A phenylalanine on one helix marked this site, with the binder's methionine, histidine and tryptophan gathered against it. It belonged to our target, a CDI immunity protein domain-containing protein from Gammaproteobacteria, and the binder was a nanobody. All structures and binding outcomes here were computed, and none was measured.

The target sequence: MKIEDLAFIASKSNNMERDITEYCEQYLCTPPECLNQLTLHVAENYHTGKYSYEFSDEVVNLVFGHMTDDFILDHTVGNTLPEPAFSIYLAFDSGEYQRRSDADTVCPIKKYTDPEIALILEEYKGT

The starting nanobody: QVQLVESGGGLVQPGGSLRLSCAASGFTLSDYYVNWYRQVPGQGLEWVTSIYTDGSTRYADSVKGRFTVSRDNPKSTVSLQMNSLKPEDTGVYYCMAKDGSNYRNHHWGQGTQVTVSS

Predicted complex (target, then binder):
């Protein structure tokens, strides 16, 4: 199973616990590492235009539902949500709604999601 | 409109108690798992406790025996009783409701400040 296949499953499924477990067994990684790899893959492909906002947002919303599952938290230090997976989720979440303080013509995706995704990707490109 | 609102935060001395409440409107809370998280500025978001749709509960080791989560589905509320509070319990406490049938559906509260200091 490739990371692209996992992203497609996440866009269609209501629960991907089994798919996360299978991916982790195949690649010898932890569930938090799987979610970090998946969300980084989504953020990269969104940034280059390969993934739409809608597809990307569907994936990270399901991933966030699993960040709160006991099997994810049992593998994290101090029970903290995995990073950058959580920050990537928040970046897409910020594009989901209009703010009352913004004009009706403002695109929340362009104003809030896009700059934050670019910032996260720059951080994870570094040494 | 869908809404989840925390209340009951405040300042308390070490060894004291607080009771937080998480009130839902615009959705059926009985279909949702409810999680409590806390955050200290500059640190990651920490899971504290969960209460499931069947009323079963889980707690982080750091709060076991001191905190009790409960739900009142007819009142659309979840409560977090915090006893024997320590300075390290200081933070903003958030509740989050997650749909047990579709993990994509979840709602956050705004957070309530808990400060444990002498």

Numbering runs sequentially along each chain rather than by an antibody scheme, and that phenylalanine was target Phe64. Each step edited the reference, the best binder so far.

## Step 1: Arg104Tyr

In the binder's CDR3, Arg104 formed a salt bridge with target Glu58, lay against Asn61, and hydrogen-bonded to the backbone of Ala10, Ser13 and Glu58. Arg104Tyr was far inferior by the score. Tyrosine still touched Glu58 and Asn61 but made none of those polar bonds, suggesting that filling the space was not enough.

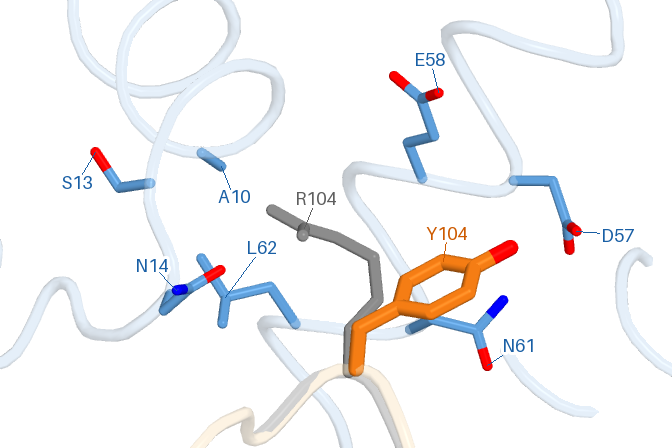
Arg104Tyr near target Glu58 and Asn61, with the old side chain gray, the new one orange and target residues blue. Dashes in these pictures mark polar contacts in a single prediction; some don't hold up in repeat predictions, and the text doesn't count them.

## Step 2: Arg104Ile

Arg104Ile put a branched hydrocarbon in place of the same arginine beside target Glu58. By the score, this was far inferior to the reference. Isoleucine reached only target Leu62, and probably suffered from having neither a charge nor side-chain hydrogen-bond donors.

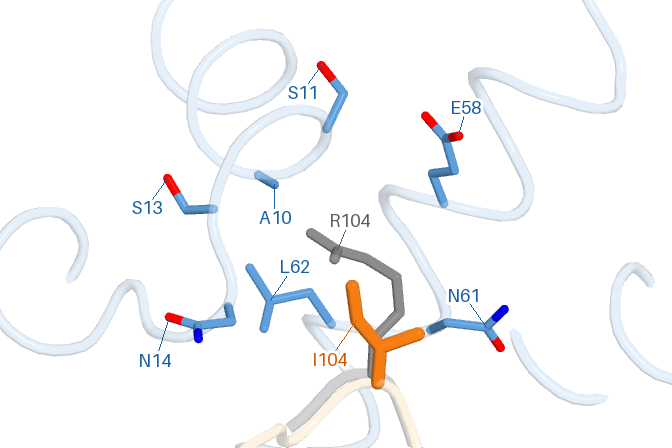
Arg104Ile with target Glu58, Asn61 and Leu62.

## Step 3: Tyr52Glu, Arg58His and Arg104Met

Arg104Met came with the CDR2 edits Tyr52Glu and Arg58His. Tyr52 had hydrogen-bonded to target Asp70, Arg58 had paired with Asp70 and Asp74, and Arg104 with Glu58. The combination scored as far inferior. Both CDR2 positions lost steady contact, while methionine merely rested against target Glu58, Asn61 and Leu62. Removing positive charge opposite an acidic surface was a plausible cause, though no single edit could be blamed.

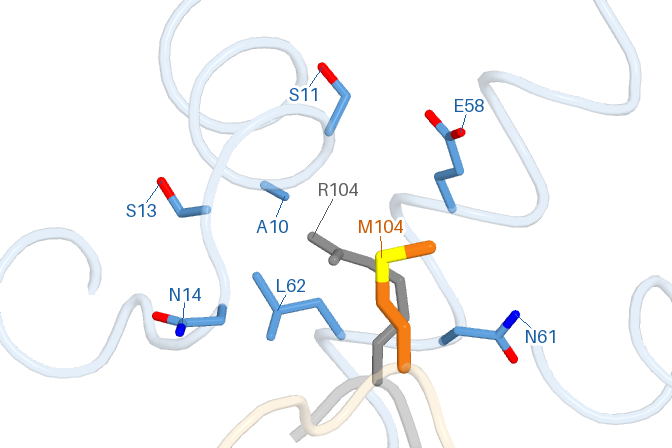
Arg104Met among target Ser13, Glu58 and Leu62.

## Step 4: Tyr103Asn

Tyr103Asn shortened a CDR3 residue that covered target Gly65, His66 and Asp69, hydrogen-bonded to Asp69, and shared a backbone hydrogen bond with Asn14. The result was inferior by the score. Asparagine only grazed target Asn14, Asn61 and Leu62, so the ring may have helped seat the loop.

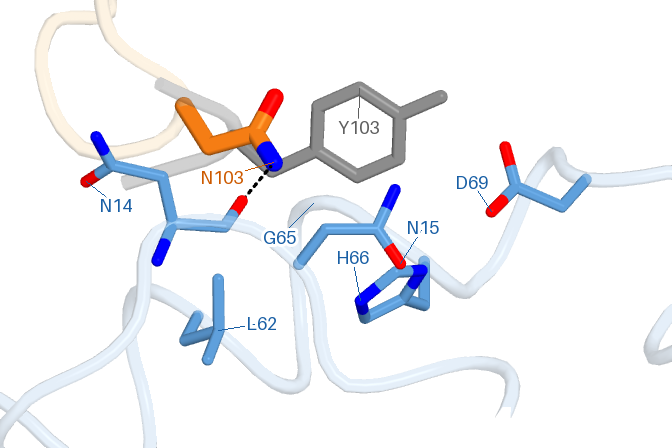
Tyr103Asn beside target Asn14, Gly65 and His66.

## Step 5: Asn102Thr

Binder Asn102 leaned on Asn14 in a target loop, and Asn102Thr gave it a branched side chain. The score placed this design as far inferior. Threonine had no lasting contact, and CDR2 lost some contacts with target Asp70 and Asp74. Branching near the backbone may have disturbed how the binder sat.

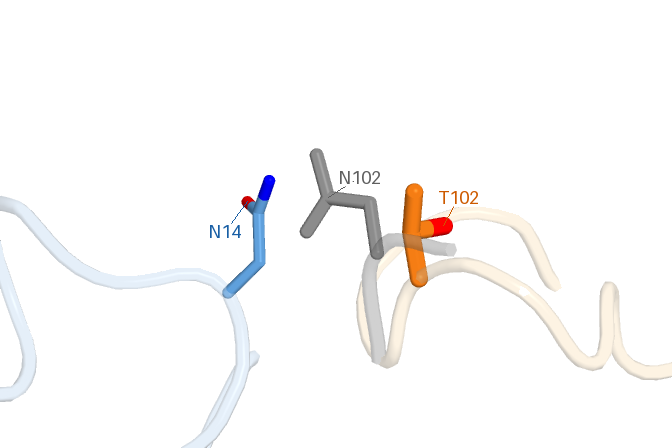
Asn102Thr next to target Asn14.

## Step 6: Tyr103His

Tyr103His offered a smaller ring where tyrosine had covered target Gly65, His66 and Asp69. It proved inferior by the score. Histidine kept the backbone bond to target Asn14 and added a hydrogen bond to the backbone of Gly65, but no longer reached Asp69. Broad coverage seemed to matter here.

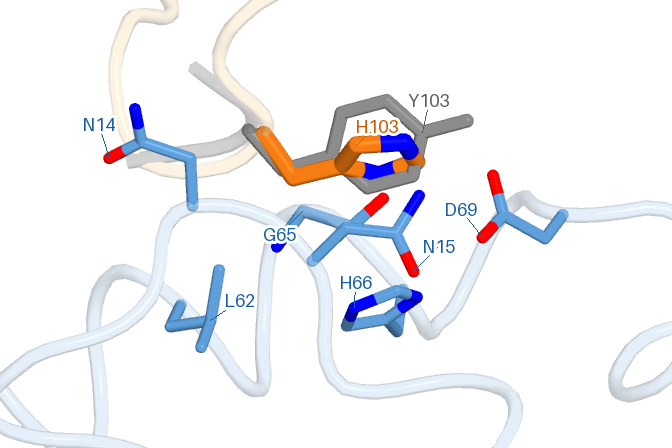
Tyr103His facing target Gly65, His66 and Asp69.

## Step 7: Asn35Leu

Asn35Leu changed a CDR1 residue that only brushed target Thr68. The score was essentially level, and the starting design remained the reference. Leucine touched Thr68 just as lightly, which probably explained the indifference.

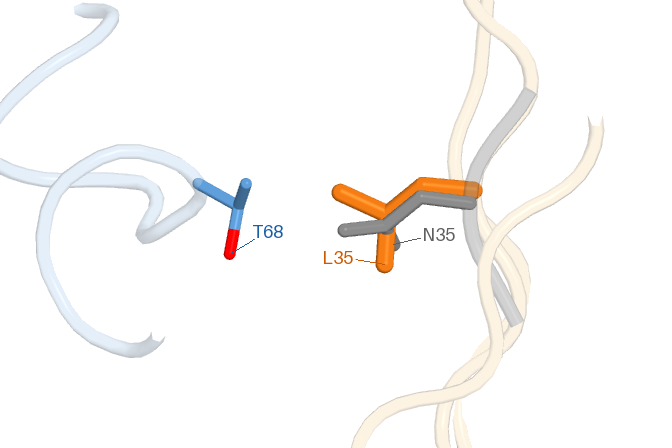
Asn35Leu near target Thr68.

## Step 8: Lys98Arg, Gly100Ala and Tyr103Trp

Lys98Arg, Gly100Ala and Tyr103Trp arrived together in CDR3. Lys98 had bonded to target Gly65, Thr68 and Asp69, Gly100 had no steady partner, and Tyr103 lay over Gly65, His66 and Asp69. This design was superior by the score and became the reference.

Arginine kept lysine's bonds and added packing against target Asp69, while alanine stayed out of contact. Tryptophan lost the hydrogen bond to Asp69 but extended to target Asn15, and CDR2 gained contacts with Asp70 and Phe71. Wider packing may have helped, but the credit belonged to the set.

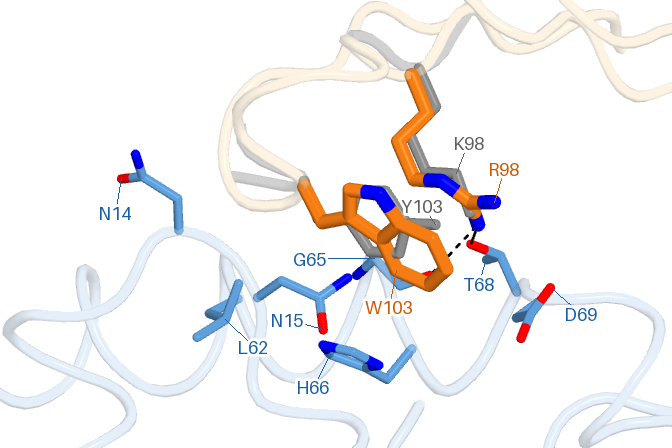
Tyr103Trp and Lys98Arg with target Asn15, Gly65, His66 and Asp69.

## Step 9: Tyr52Met

Tyr52Met removed the CDR2 tyrosine that hydrogen-bonded to target Asp70. By the score it was comparable to the reference, and it was not kept. Methionine found no steady partner, and binder Ser50 also lost its bond to Asp70, so those bonds appeared dispensable.

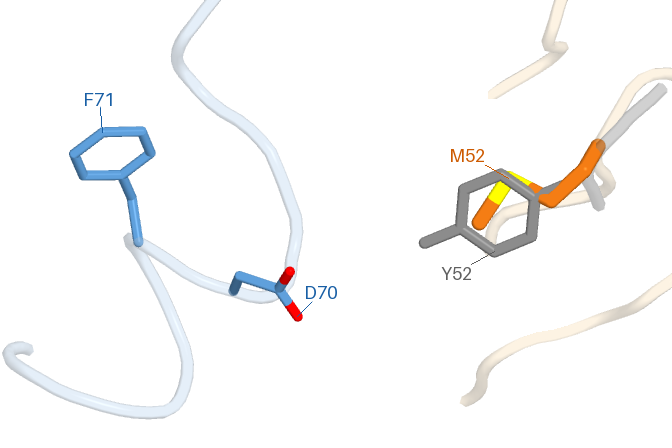
Tyr52Met beside target Asp70 and Phe71.

## Step 10: Asn35Arg, Asn102Phe and His106Arg

This step combined Asn35Arg, Asn102Phe and His106Arg. In the reference, Asn35 bonded to the backbone of target Thr68, Asn102 touched Asn14, and His106 nestled against Asn61, Phe64 and Tyr89. The design came out far inferior by the score. It could not be placed on the target with confidence, leaving no reliable contacts to explain why.

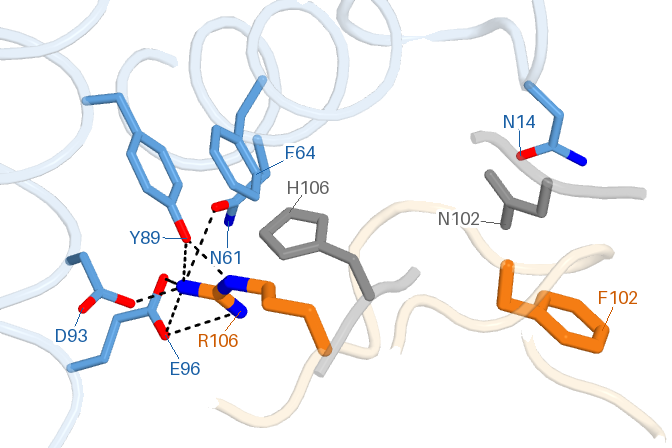
His106Arg and Asn102Phe with target Asn14, Phe64 and Tyr89.

## Step 11: Tyr52Arg

Tyr52Arg placed a positive charge where tyrosine had hydrogen-bonded to target Asp70. Superior by the score, it was carried forward. Arginine formed salt bridges with target Asp69 and Asp70, a natural match for this acidic patch. Its neighbours shifted too, with binder Tyr37 moving its hydrogen bond from the backbone of target Thr68 to that of Met67, so the bridges were not necessarily the cause.

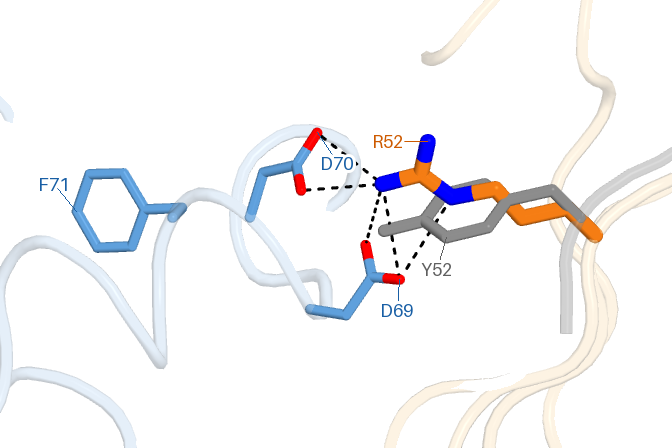
Tyr52Arg opposite target Asp69 and Asp70.

## Step 12: His106Phe

His106Phe replaced a CDR3 ring that sat against target Asn61, Phe64 and Tyr89 and hydrogen-bonded to Tyr89. The edit was inferior by the score. Phenylalanine preserved the packing but not the bond, and binder Arg104 lost some contact with target Glu58. The position seemed to favor a ring with a polar atom.

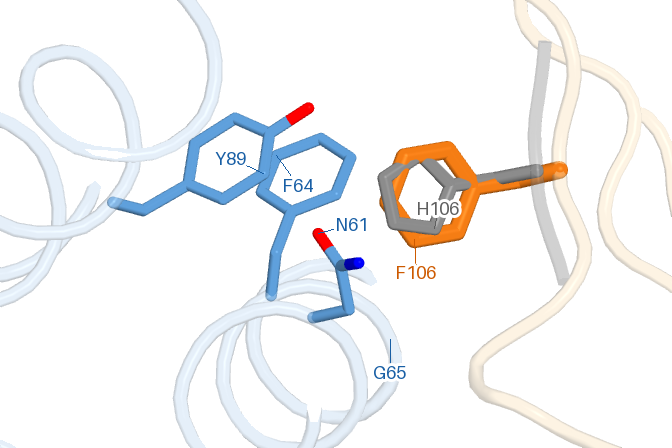
His106Phe among target Asn61, Phe64 and Tyr89.

## Step 13: Arg52His

Arg52His exchanged the arginine now paired with target Asp69 and Asp70. The score was about unchanged, and arginine stayed. Histidine had no steady contact, so the salt bridges alone did not explain the earlier gain.

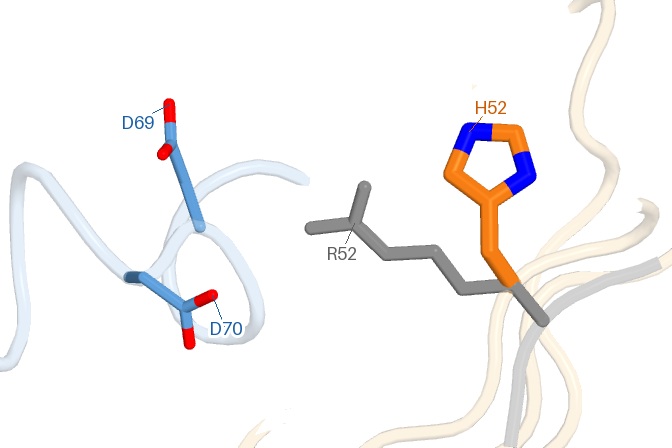
Arg52His near target Asp69 and Asp70.

## Step 14: Asn105Ile

Asn105Ile altered a CDR3 residue with no regular target contact. The design was superior by the score and took over as the reference. Isoleucine made no steady contact either, so the interface offered no explanation, although an effect on loop shape was conceivable.

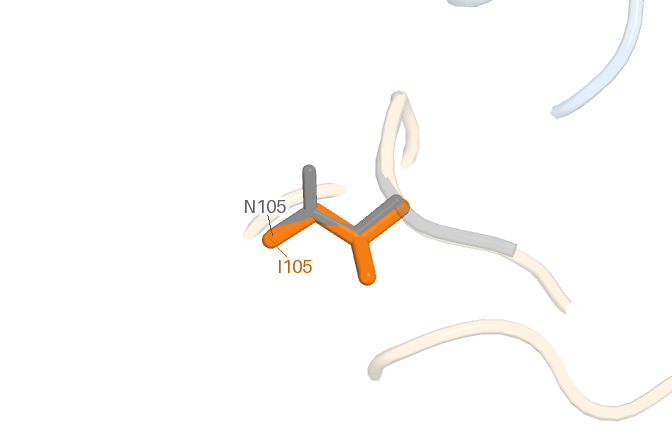
Asn105Ile, with no target residue close enough to be drawn.

## Step 15: Arg52Met, Arg58Leu and Arg104Lys

Arg52Met and Arg58Leu replaced arginines paired with target Asp69 and Asp70, while Arg104Lys changed the partner of Glu58. Together they were far inferior by the score. Methionine lost contact, and leucine simply lay against Asp70. Lysine retained the bridge to Glu58 and bonded to the backbone of target Ala10, Ser11 and Ser13. Lost CDR2 charge may have been costly, but the lysine could also have contributed.

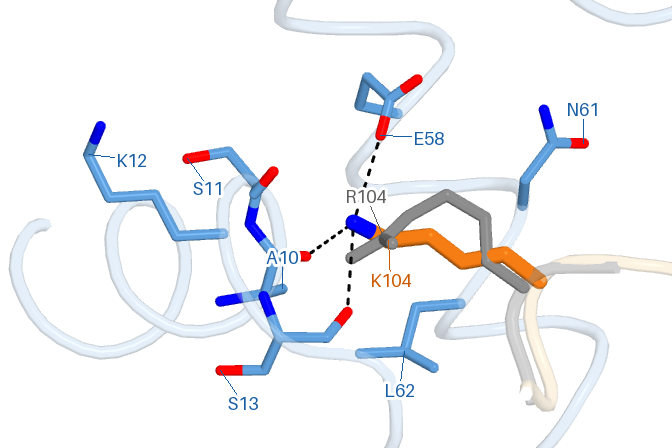
Arg104Lys with target Ala10, Ser11, Ser13 and Glu58.

## What the predictions favored

The best design came from step 14 and carried Tyr52Arg, Lys98Arg, Gly100Ala, Tyr103Trp and Asn105Ile. It was far superior to the start by the score, with a confidently predicted interface.

Its sequence: QVQLVESGGGLVQPGGSLRLSCAASGFTLSDYYVNWYRQVPGQGLEWVTSIRTDGSTRYADSVKGRFTVSRDNPKSTVSLQMNSLKPEDTGVYYCMARDASNWRIHHWGQGTQVTVSS

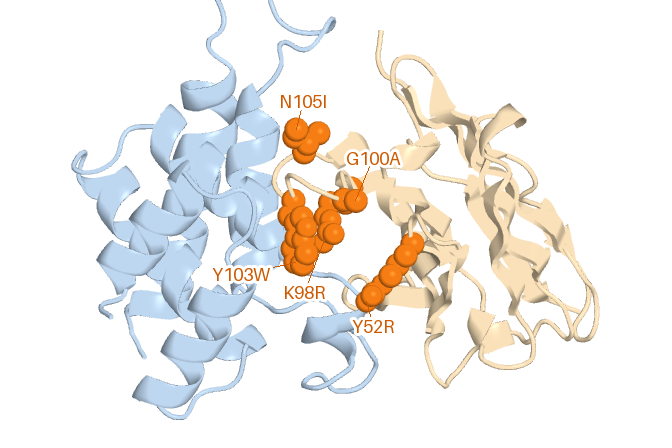
The whole final complex, with the target pale blue, the binder pale orange and side chains that differ from the start as orange spheres.

In CDR3, the predictions favored arginine at binder position 104, pairing with target Glu58 and donating hydrogen bonds to the nearby backbone. They also favored asparagine at 102, a large aromatic at 103, and histidine at 106 bonding to target Tyr89. Binder Arg98, Ala100 and Trp103 were supported only as a group, and Ile105 helped without steady contact.

In CDR2, arginines at 52 and 58 complemented target Asp69 and Asp70, though histidine served about as well at 52. Framework residues Tyr37, Leu45, Trp47 and Trp108 covered a hydrophobic surface formed by target Phe64, Leu73, Leu81 and Phe86, but were never varied.

For predicted binding, the changes to avoid were an uncharged residue at 104, a smaller one at 103, threonine at 102, phenylalanine at 106 and, less certainly, stripping the positive charge from CDR2.